Designing a nanobody against a YafQ family toxin

The target was a type II toxin-antitoxin system YafQ family toxin from an unclassified Bifidobacterium.

Target sequence: MPYNFEVSPQFKRNVKAMKQRHRNMTELERAIDALAVNDIDLLSGHFRDHKLTGDLSGCRELHIEADWLLVYKKQKSTVTIILLRTGTHDQLL

Starting nanobody, numbered sequentially along the chain: EVQLVESGGGLVQPGGSLTLSCAASGFTIEMYVLAWYRQAPGKKRELVAGIGRFGSTRYMDSVKGRFTISRDNAKNSVYLQMNSLRAEDTAVYYCAAARLNGDYENGNGDYWGQGTLVTVSS

This is the structural model for those sequences.
Amino acid sequence: MPYNFEVSPQFKRNVKAMKQRHRNMTELERAIDALAVNDIDLLSGHFRDHKLTGDLSGCRELHIEADWLLVYKKQKSTVTIILLRTGTHDQLL
Amino acid sequence: EVQLVESGGGLVQPGGSLTLSCAASGFTIEMYVLAWYRQAPGKKRELVAGIGRFGSTRYMDSVKGRFTISRDNAKNSVYLQMNSLRAEDTAVYYCAAARLNGDYENGNGDYWGQGTLVTVSS
């Protein structure tokens, strides 16, 4: 079962900002596909997916490109991925 | 009218091979994540393999190295190559498709095929 997605309002704004900056949207789409099918090797390798700690405990982060992060939460019980935020390190702080 | 139609199932001996095909009609698969599921009698349906729009893949542990999922957008089809078949692979196999829209939300609901039976028996 591929994961369903829920998208935060913040994530939608973040994607719009990255589009306006002409960032590589194809790589974002590749990351989304990897999340949807749960391609563990691609996520852990190419996208350097990992858990977050502290204030973001329960969330995960992957790296789309240099200084481009995607923050999400995985709910296995509902097979759902919640897309929380994306952008540069400075934009997400 | 949206349809997914599986074919290629049948009876095969352990160690044999089968290729399952799933042809889509009424929509184009290009923007869809595709998957094969299976369900044996008395068991819950389980994901066998999935493939994203850009070639990312996932396999359940017990089929990894033996099964290969592929897609051919030009033929509007998804395939499952099954090698080194075992008795525990006996099940009805289903093709499924799910779409994300441009805002990264799920599109219309998932589409499912009717299933094709694979029996692995000596």

All structures and binding effects described here were predicted by computation, and none was measured in a laboratory.

The first mutant, Leu100→Phe/Gly102→Arg in CDR3, was a poorer predicted binder than the starting design. Leu100 had rested against the target's Phe5 and Ile32, while Gly102 had no lasting contact. The mutant could not be placed reliably on the target, so it was unclear whether the larger ring or the added charge mattered.

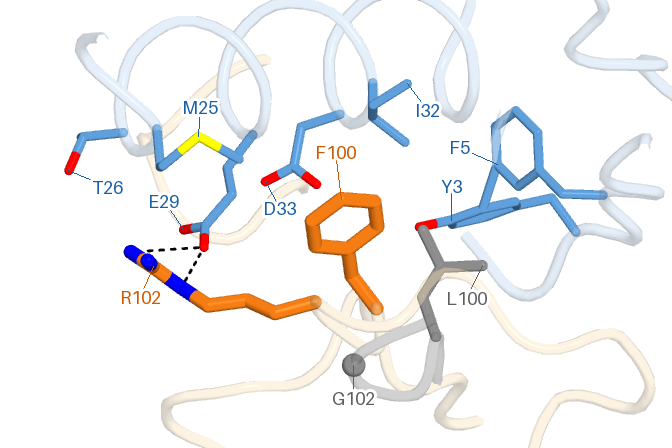
Leu100→Phe/Gly102→Arg, with old side chains in gray, new ones in orange and target residues, including Phe5 and Ile32, in blue. Only one of the repeated predictions is pictured each time, with dashes for its possible hydrogen bonds; the text goes by what most predictions agree on, which may be fewer bonds.

With Ser56→Arg/Tyr104→Thr, predicted affinity fell sharply. Ser56 in CDR2 had touched the target's Ala34 and Asp39. Tyr104 in CDR3 had covered the target's Phe11, Val15, Leu28 and Ile32 and hydrogen-bonded to Glu29. No dependable complex emerged, but threonine was plausibly too small for that largely hydrophobic surface.

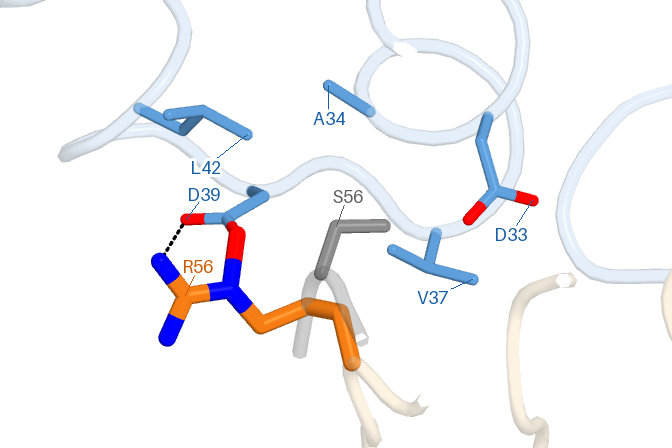
Ser56→Arg beside the target's Ala34, Val37 and Asp39.

Arg58→Asn/Asp103→Ile gave a better predicted binder and became the best design so far. In CDR2, Arg58 had simply leaned on the target's Val37 and Asn38, whereas the shorter Asn58 hydrogen-bonded to their backbone, a job that suits an amide. In CDR3, Asp103 had grazed the target's Val7, while Ile103 settled against its Leu28 and Glu29. Either substitution could have supplied the gain, and both were carried forward.

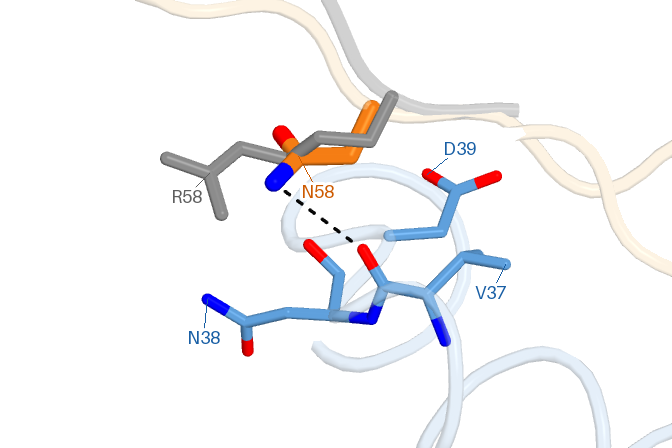
Arg58→Asn with the target's Val37, Asn38 and Asp39.

Predicted affinity fell far below that of the new best design with Gly52→Asp/Asp110→Tyr. Gly52 in CDR2 had lain just within reach of the target's Asp33 and Val37, and Asp110 in CDR3 had contacted its Met1. The mutant's placement was uncertain, though a new carboxylate so near the target's Asp33 may have been repelled.

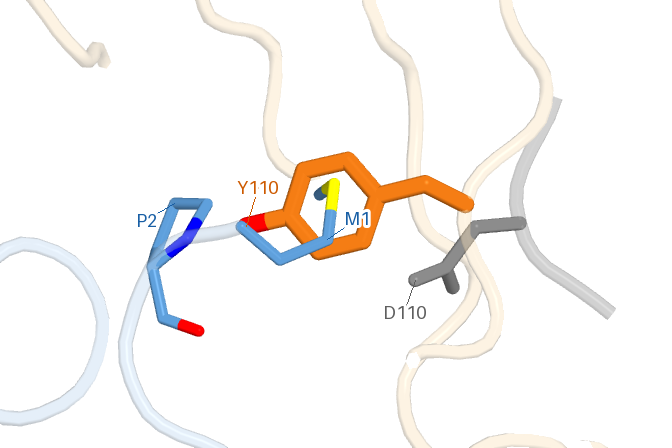
Asp110→Tyr, laid onto the earlier design's pose, near the target's Met1 and Pro2.

Ser56→Arg/Tyr104→Phe was a much poorer predicted binder. In the best design so far, Ser56 touched the target's Asp39, and Tyr104 lay among its Val7, Phe11, Lys12, Val15 and Leu83. Phenylalanine kept the ring, yet no reliable pose was found. Both mutants containing Arg56 had fared badly, but its bulk could not be separated from the loss of tyrosine at 104.

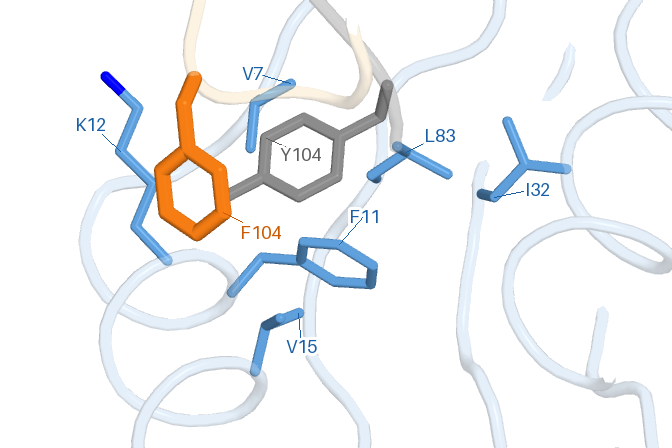
Tyr104→Phe, laid onto the earlier design's pose, among the target's Val7, Phe11, Lys12 and Val15.

For Gly50→His/Asn106→Asp, predicted affinity fell steeply. Gly50 in CDR2 had skimmed the target's Val37, while Asn106 in CDR3 had touched its Asn4 and hydrogen-bonded to the Phe5 backbone. With no trustworthy complex, the reasons remained guesses: histidine may have lacked room, and aspartate cannot donate a side-chain hydrogen bond as asparagine can.

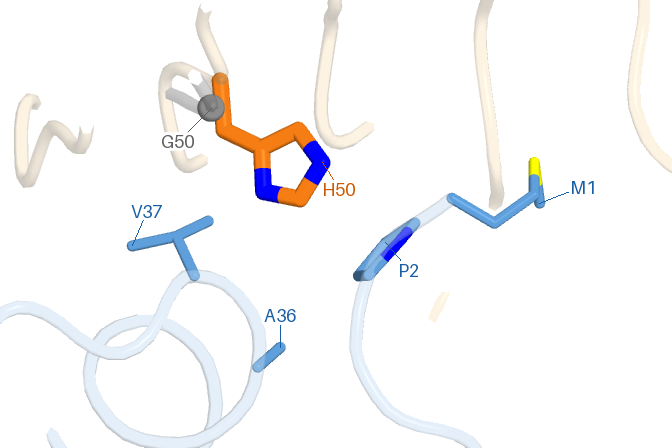
Gly50→His near the target's Pro2, Ala36 and Val37.

The CDR2 mutant Ile51→Leu/Phe54→Val was a far poorer predicted binder. Ile51 had only brushed the target's Val37, but Phe54 had stretched along a target helix, over Glu29, Arg30 and Asp33. The mutant had no clear binding position, possibly because valine could not replace that broad aromatic face.

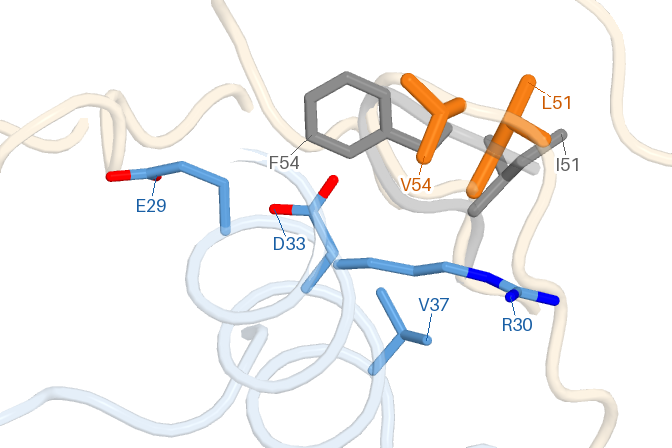
Ile51→Leu/Phe54→Val with the target's Glu29, Arg30, Asp33 and Val37.

Gly52→His/Asn106→Ile brought a large fall in predicted affinity, and its pose was unresolved. Histidine added bulk where glycine had sat close to the target's Asp33 and Val37. Isoleucine removed the amide that had bonded to the target's Phe5 backbone. Either could have unsettled the interface.

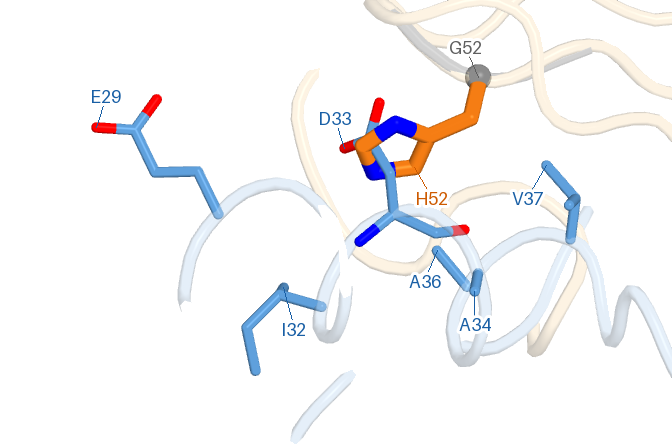
Gly52→His, laid onto the earlier design's pose, beside the target's Asp33 and Val37.

Tyr32→Arg/Ile103→Asp left predicted affinity about the same and was not kept. Position 32 in CDR1 made no persistent contact with either side chain. The restored Asp103 touched the target's Lys12 instead of Leu28 and Glu29. This suggested that isoleucine was dispensable here and that Asn58 mattered more to the earlier gain, although Arg32 clouded the comparison.

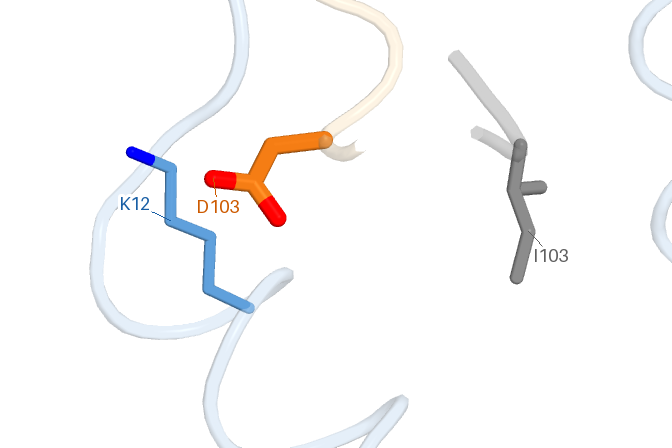
Ile103→Asp by the target's Lys12, with the old binder laid onto the new pose.

Asn58→Lys/Ile103→Asp was a much poorer predicted binder, with no dependable placement. Since Asp103 had just been tolerated, Lys58 was the likelier cause. Long and charged like the original arginine, it probably could not reproduce asparagine's close hydrogen bonding to the backbone of the target's Val37 and Asn38.

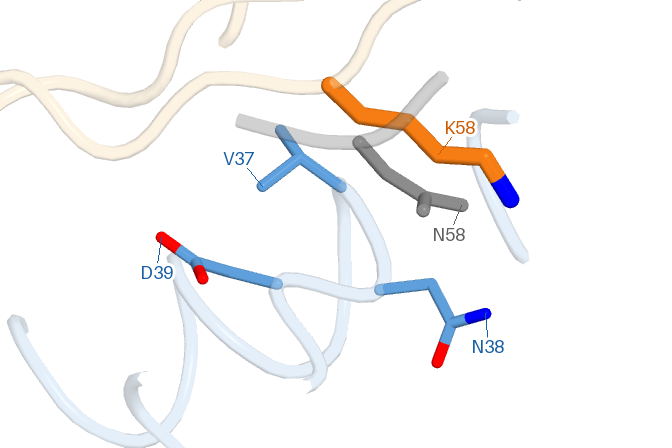
Asn58→Lys next to the target's Val37, Asn38 and Asp39.

With Ala97→Val/Asn106→Leu, both in CDR3, predicted affinity fell a long way. Val97 lost alanine's faint contact with the target's Met1, and Leu106 no longer held its Asn4 or Phe5. The binder's framework Tyr37 also lost its hydrogen bond to the Met1 backbone. A side chain unable to hydrogen-bond at 106 may have loosened the hold on the target's N-terminal strand.

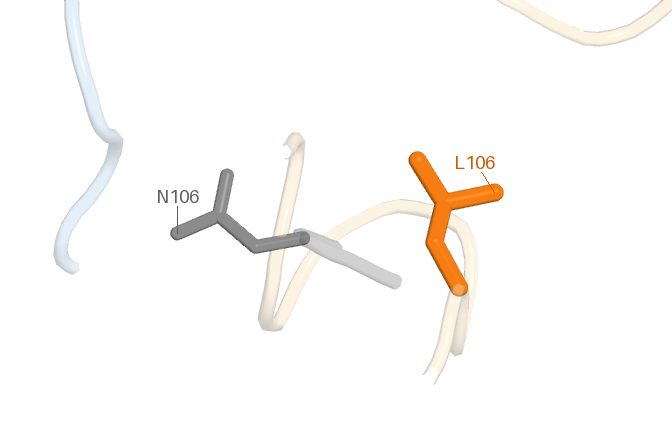
Asn106→Leu, with the old binder laid onto the new pose and no target residue close enough to draw.

Arg53→Gln/Ala97→Ser made a far poorer predicted binder. Gln53 in CDR2 kept a backbone hydrogen bond to the target's Asp33 but lacked arginine's salt bridge to it. Ser97 had no steady contact, and the binder's Thr57 lost its bond to the target's Asp39. The missing positive charge probably mattered, and a new salt bridge from Glu105 to the target's Lys19 did not make up the losses.

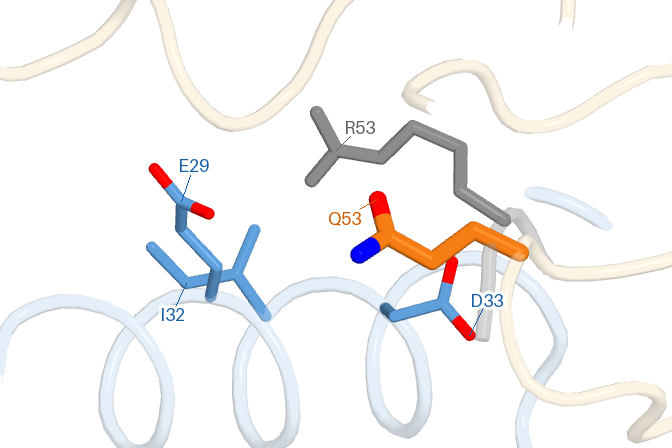
Arg53→Gln with the target's Glu29, Ile32 and Asp33.

Val33→Ile/Asn106→Ser raised predicted affinity, and both substitutions joined Asn58 and Ile103 in the best design so far. In CDR1, Val33 had touched the target's Pro2, whereas Ile33 reached its Asp33. Ser106 kept asparagine's contacts with the target's Asn4 and Phe5 and added a backbone-to-backbone hydrogen bond with Phe5, perhaps because a smaller polar side chain let the chains draw closer. Elsewhere, Phe54 gained the target's Thr26, Ile103 moved to its Lys12, and Tyr104 left its Phe11. Neither substitution was tested alone.

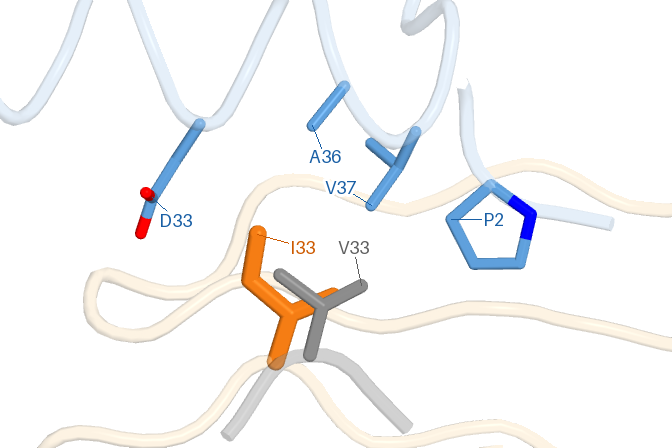
Val33→Ile near the target's Pro2, Asp33 and Val37.

Against this design, Tyr104→Phe/Glu105→Leu was a poorer predicted binder. Tyr104 had lain on the target's Leu28, Glu29 and Ile32, but Phe104 met Lys12 instead. Leu105 exchanged glutamate's contact with the target's Val7 and salt bridge to Lys12 for packing against Phe5 and Ile32. Ser106 also lost its new backbone bond, so the hydrophobic gains apparently did not repay the polar losses.

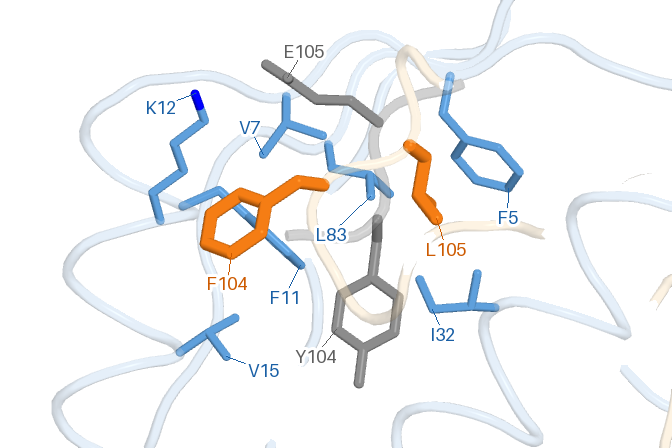
Tyr104→Phe/Glu105→Leu among the target's Phe5, Val7, Lys12 and Ile32.

Phe54→Lys/Glu105→Phe sent predicted affinity sharply down. It removed both the ring lying along the target helix from Thr26 to Asp33 and the charge paired with the target's Lys12. No credible pose remained to show which loss weighed more.

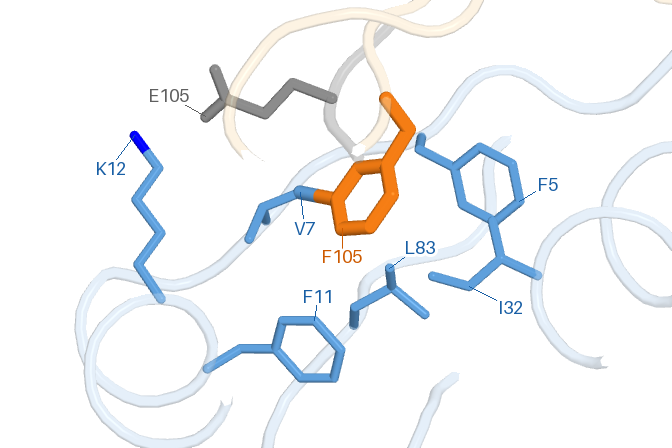
Glu105→Phe beside the target's Phe5, Val7 and Lys12.

For Ile103→Asp/Glu105→Leu, predicted affinity fell. Asp103 lost isoleucine's contact with the target's Lys12, and Leu105 still touched its Val7 but could form no salt bridge. As in the other Leu105 mutant, Ser106 lost its backbone pairing with the target's Phe5, hinting that glutamate helped position this stretch of CDR3.

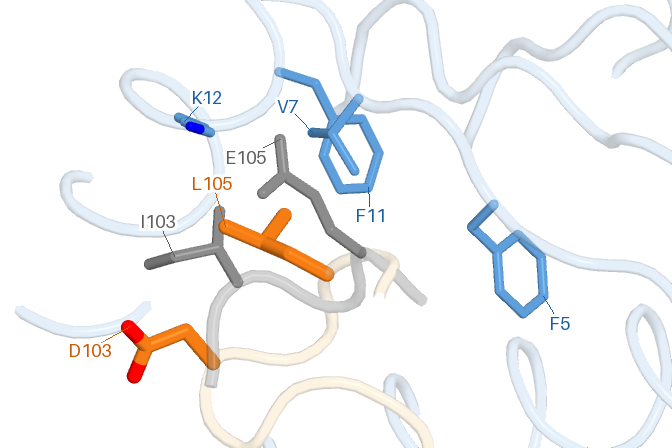
Ile103→Asp/Glu105→Leu with the target's Phe5, Val7, Phe11 and Lys12.

Arg53→Tyr/Ser56→Asn was a much poorer predicted binder and could not be positioned with confidence. Arg53 had formed salt bridges with the target's Glu29 and Asp33, while Ser56 had rested on its Asp39. Tyrosine, like glutamine before it, offered that acidic patch no positive charge, a plausible reason for the result.

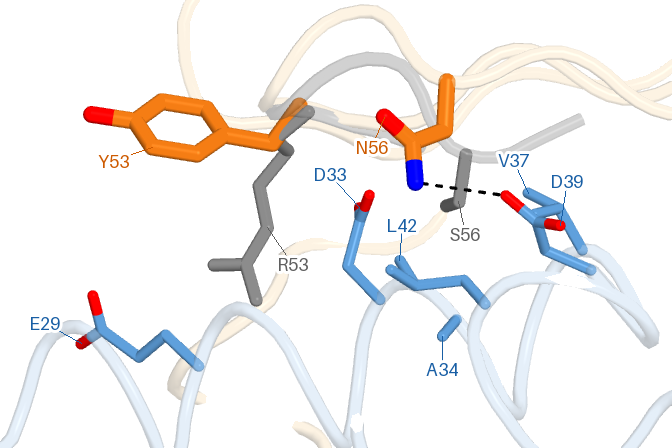
Arg53→Tyr/Ser56→Asn near the target's Glu29, Asp33 and Asp39.

With Ile51→Gly/Leu100→Asp, predicted affinity fell heavily. Position 51 kept its marginal contact with the target's Val37. Asp100, however, replaced hydrophobic packing on the target's Phe5 with a negative charge near its Asp33, where repulsion seemed likely. Contacts also changed around the binder's Ile103 and Tyr104.

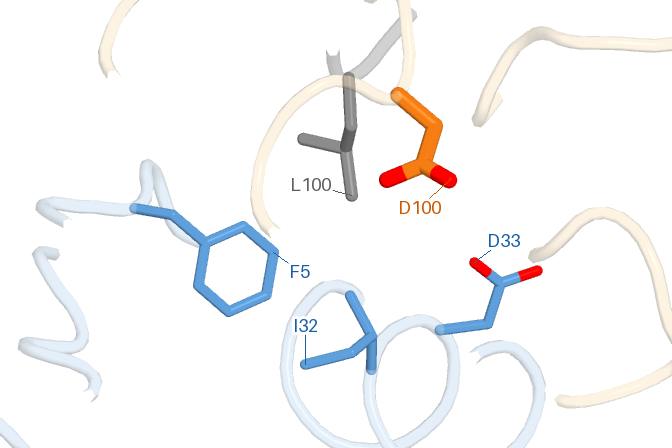
Leu100→Asp with the target's Phe5, Ile32 and Asp33.

Gly50→Phe/Phe54→Glu yielded a far poorer predicted binder. Phe50 reached the target's Pro2 and Val37, and Glu54 traded broad helix packing for a salt bridge with the target's Arg30. But the binder shifted, and its Arg53, Thr57 and Asn58 lost hydrogen bonds to the target's Asp33, Asp39 and Asn38, respectively. The new contacts seemed to come at the cost of CDR2's overall fit.

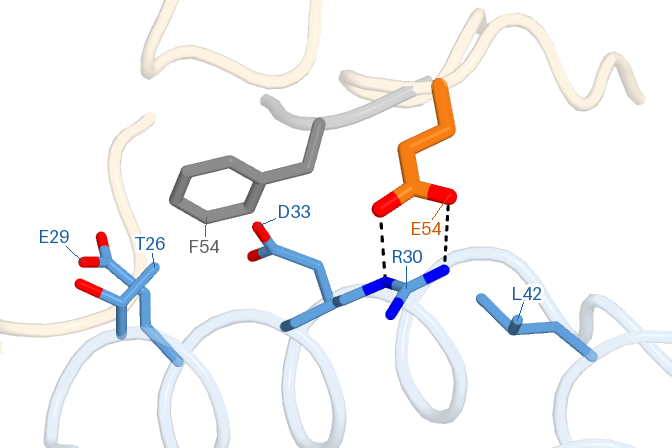
Phe54→Glu beside the target's Thr26, Glu29, Arg30 and Asp33.

The best design overall carried Val33→Ile/Arg58→Asn/Asp103→Ile/Asn106→Ser. It was a far better predicted binder than the starting nanobody, with moderate confidence in its modelled interface.

Final sequence: EVQLVESGGGLVQPGGSLTLSCAASGFTIEMYILAWYRQAPGKKRELVAGIGRFGSTNYMDSVKGRFTISRDNAKNSVYLQMNSLRAEDTAVYYCAAARLNGIYESGNGDYWGQGTLVTVSS

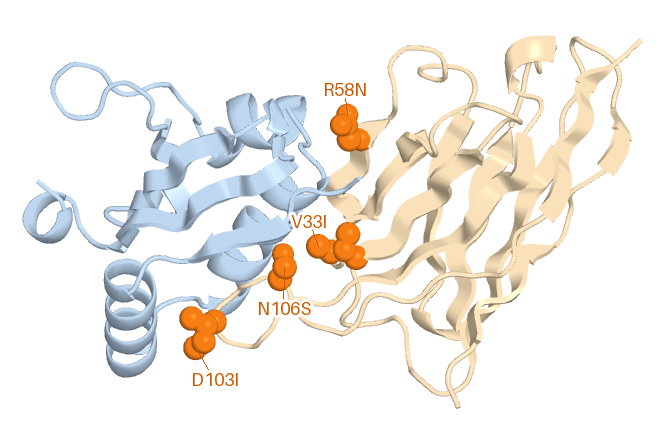
The final complex, with the target in pale blue, the binder in pale orange and the substituted side chains as orange spheres.

The predictions favored a binder that held the target's helix and adjoining loop with CDR2, and its N-terminal strand with CDR3. In CDR2, that meant a positive Arg53 for the target's Glu29 and Asp33, an aromatic Phe54 along the helix, and a short amide at 58 for the backbone of the target's Val37 and Asn38. In CDR3, it meant a hydrophobic Leu100 on the target's Phe5, Tyr104 against its Leu28 and Ile32, an acidic Glu105 for its Lys12, and a small, neutral hydrogen-bonding residue at 106. Ile33 accompanied one gain, while position 103 seemed more forgiving.

The predictions disfavored mutants that replaced the binder's Gly50 or Gly52, enlarged Ser56, removed the salt bridges at 53 or 105, or brought negative charge near the target's Asp33. Because substitutions came in pairs, these preferences remained inferences, but both gains added hydrogen bonding to the target's backbone while keeping Arg53, Phe54, Tyr104 and Glu105.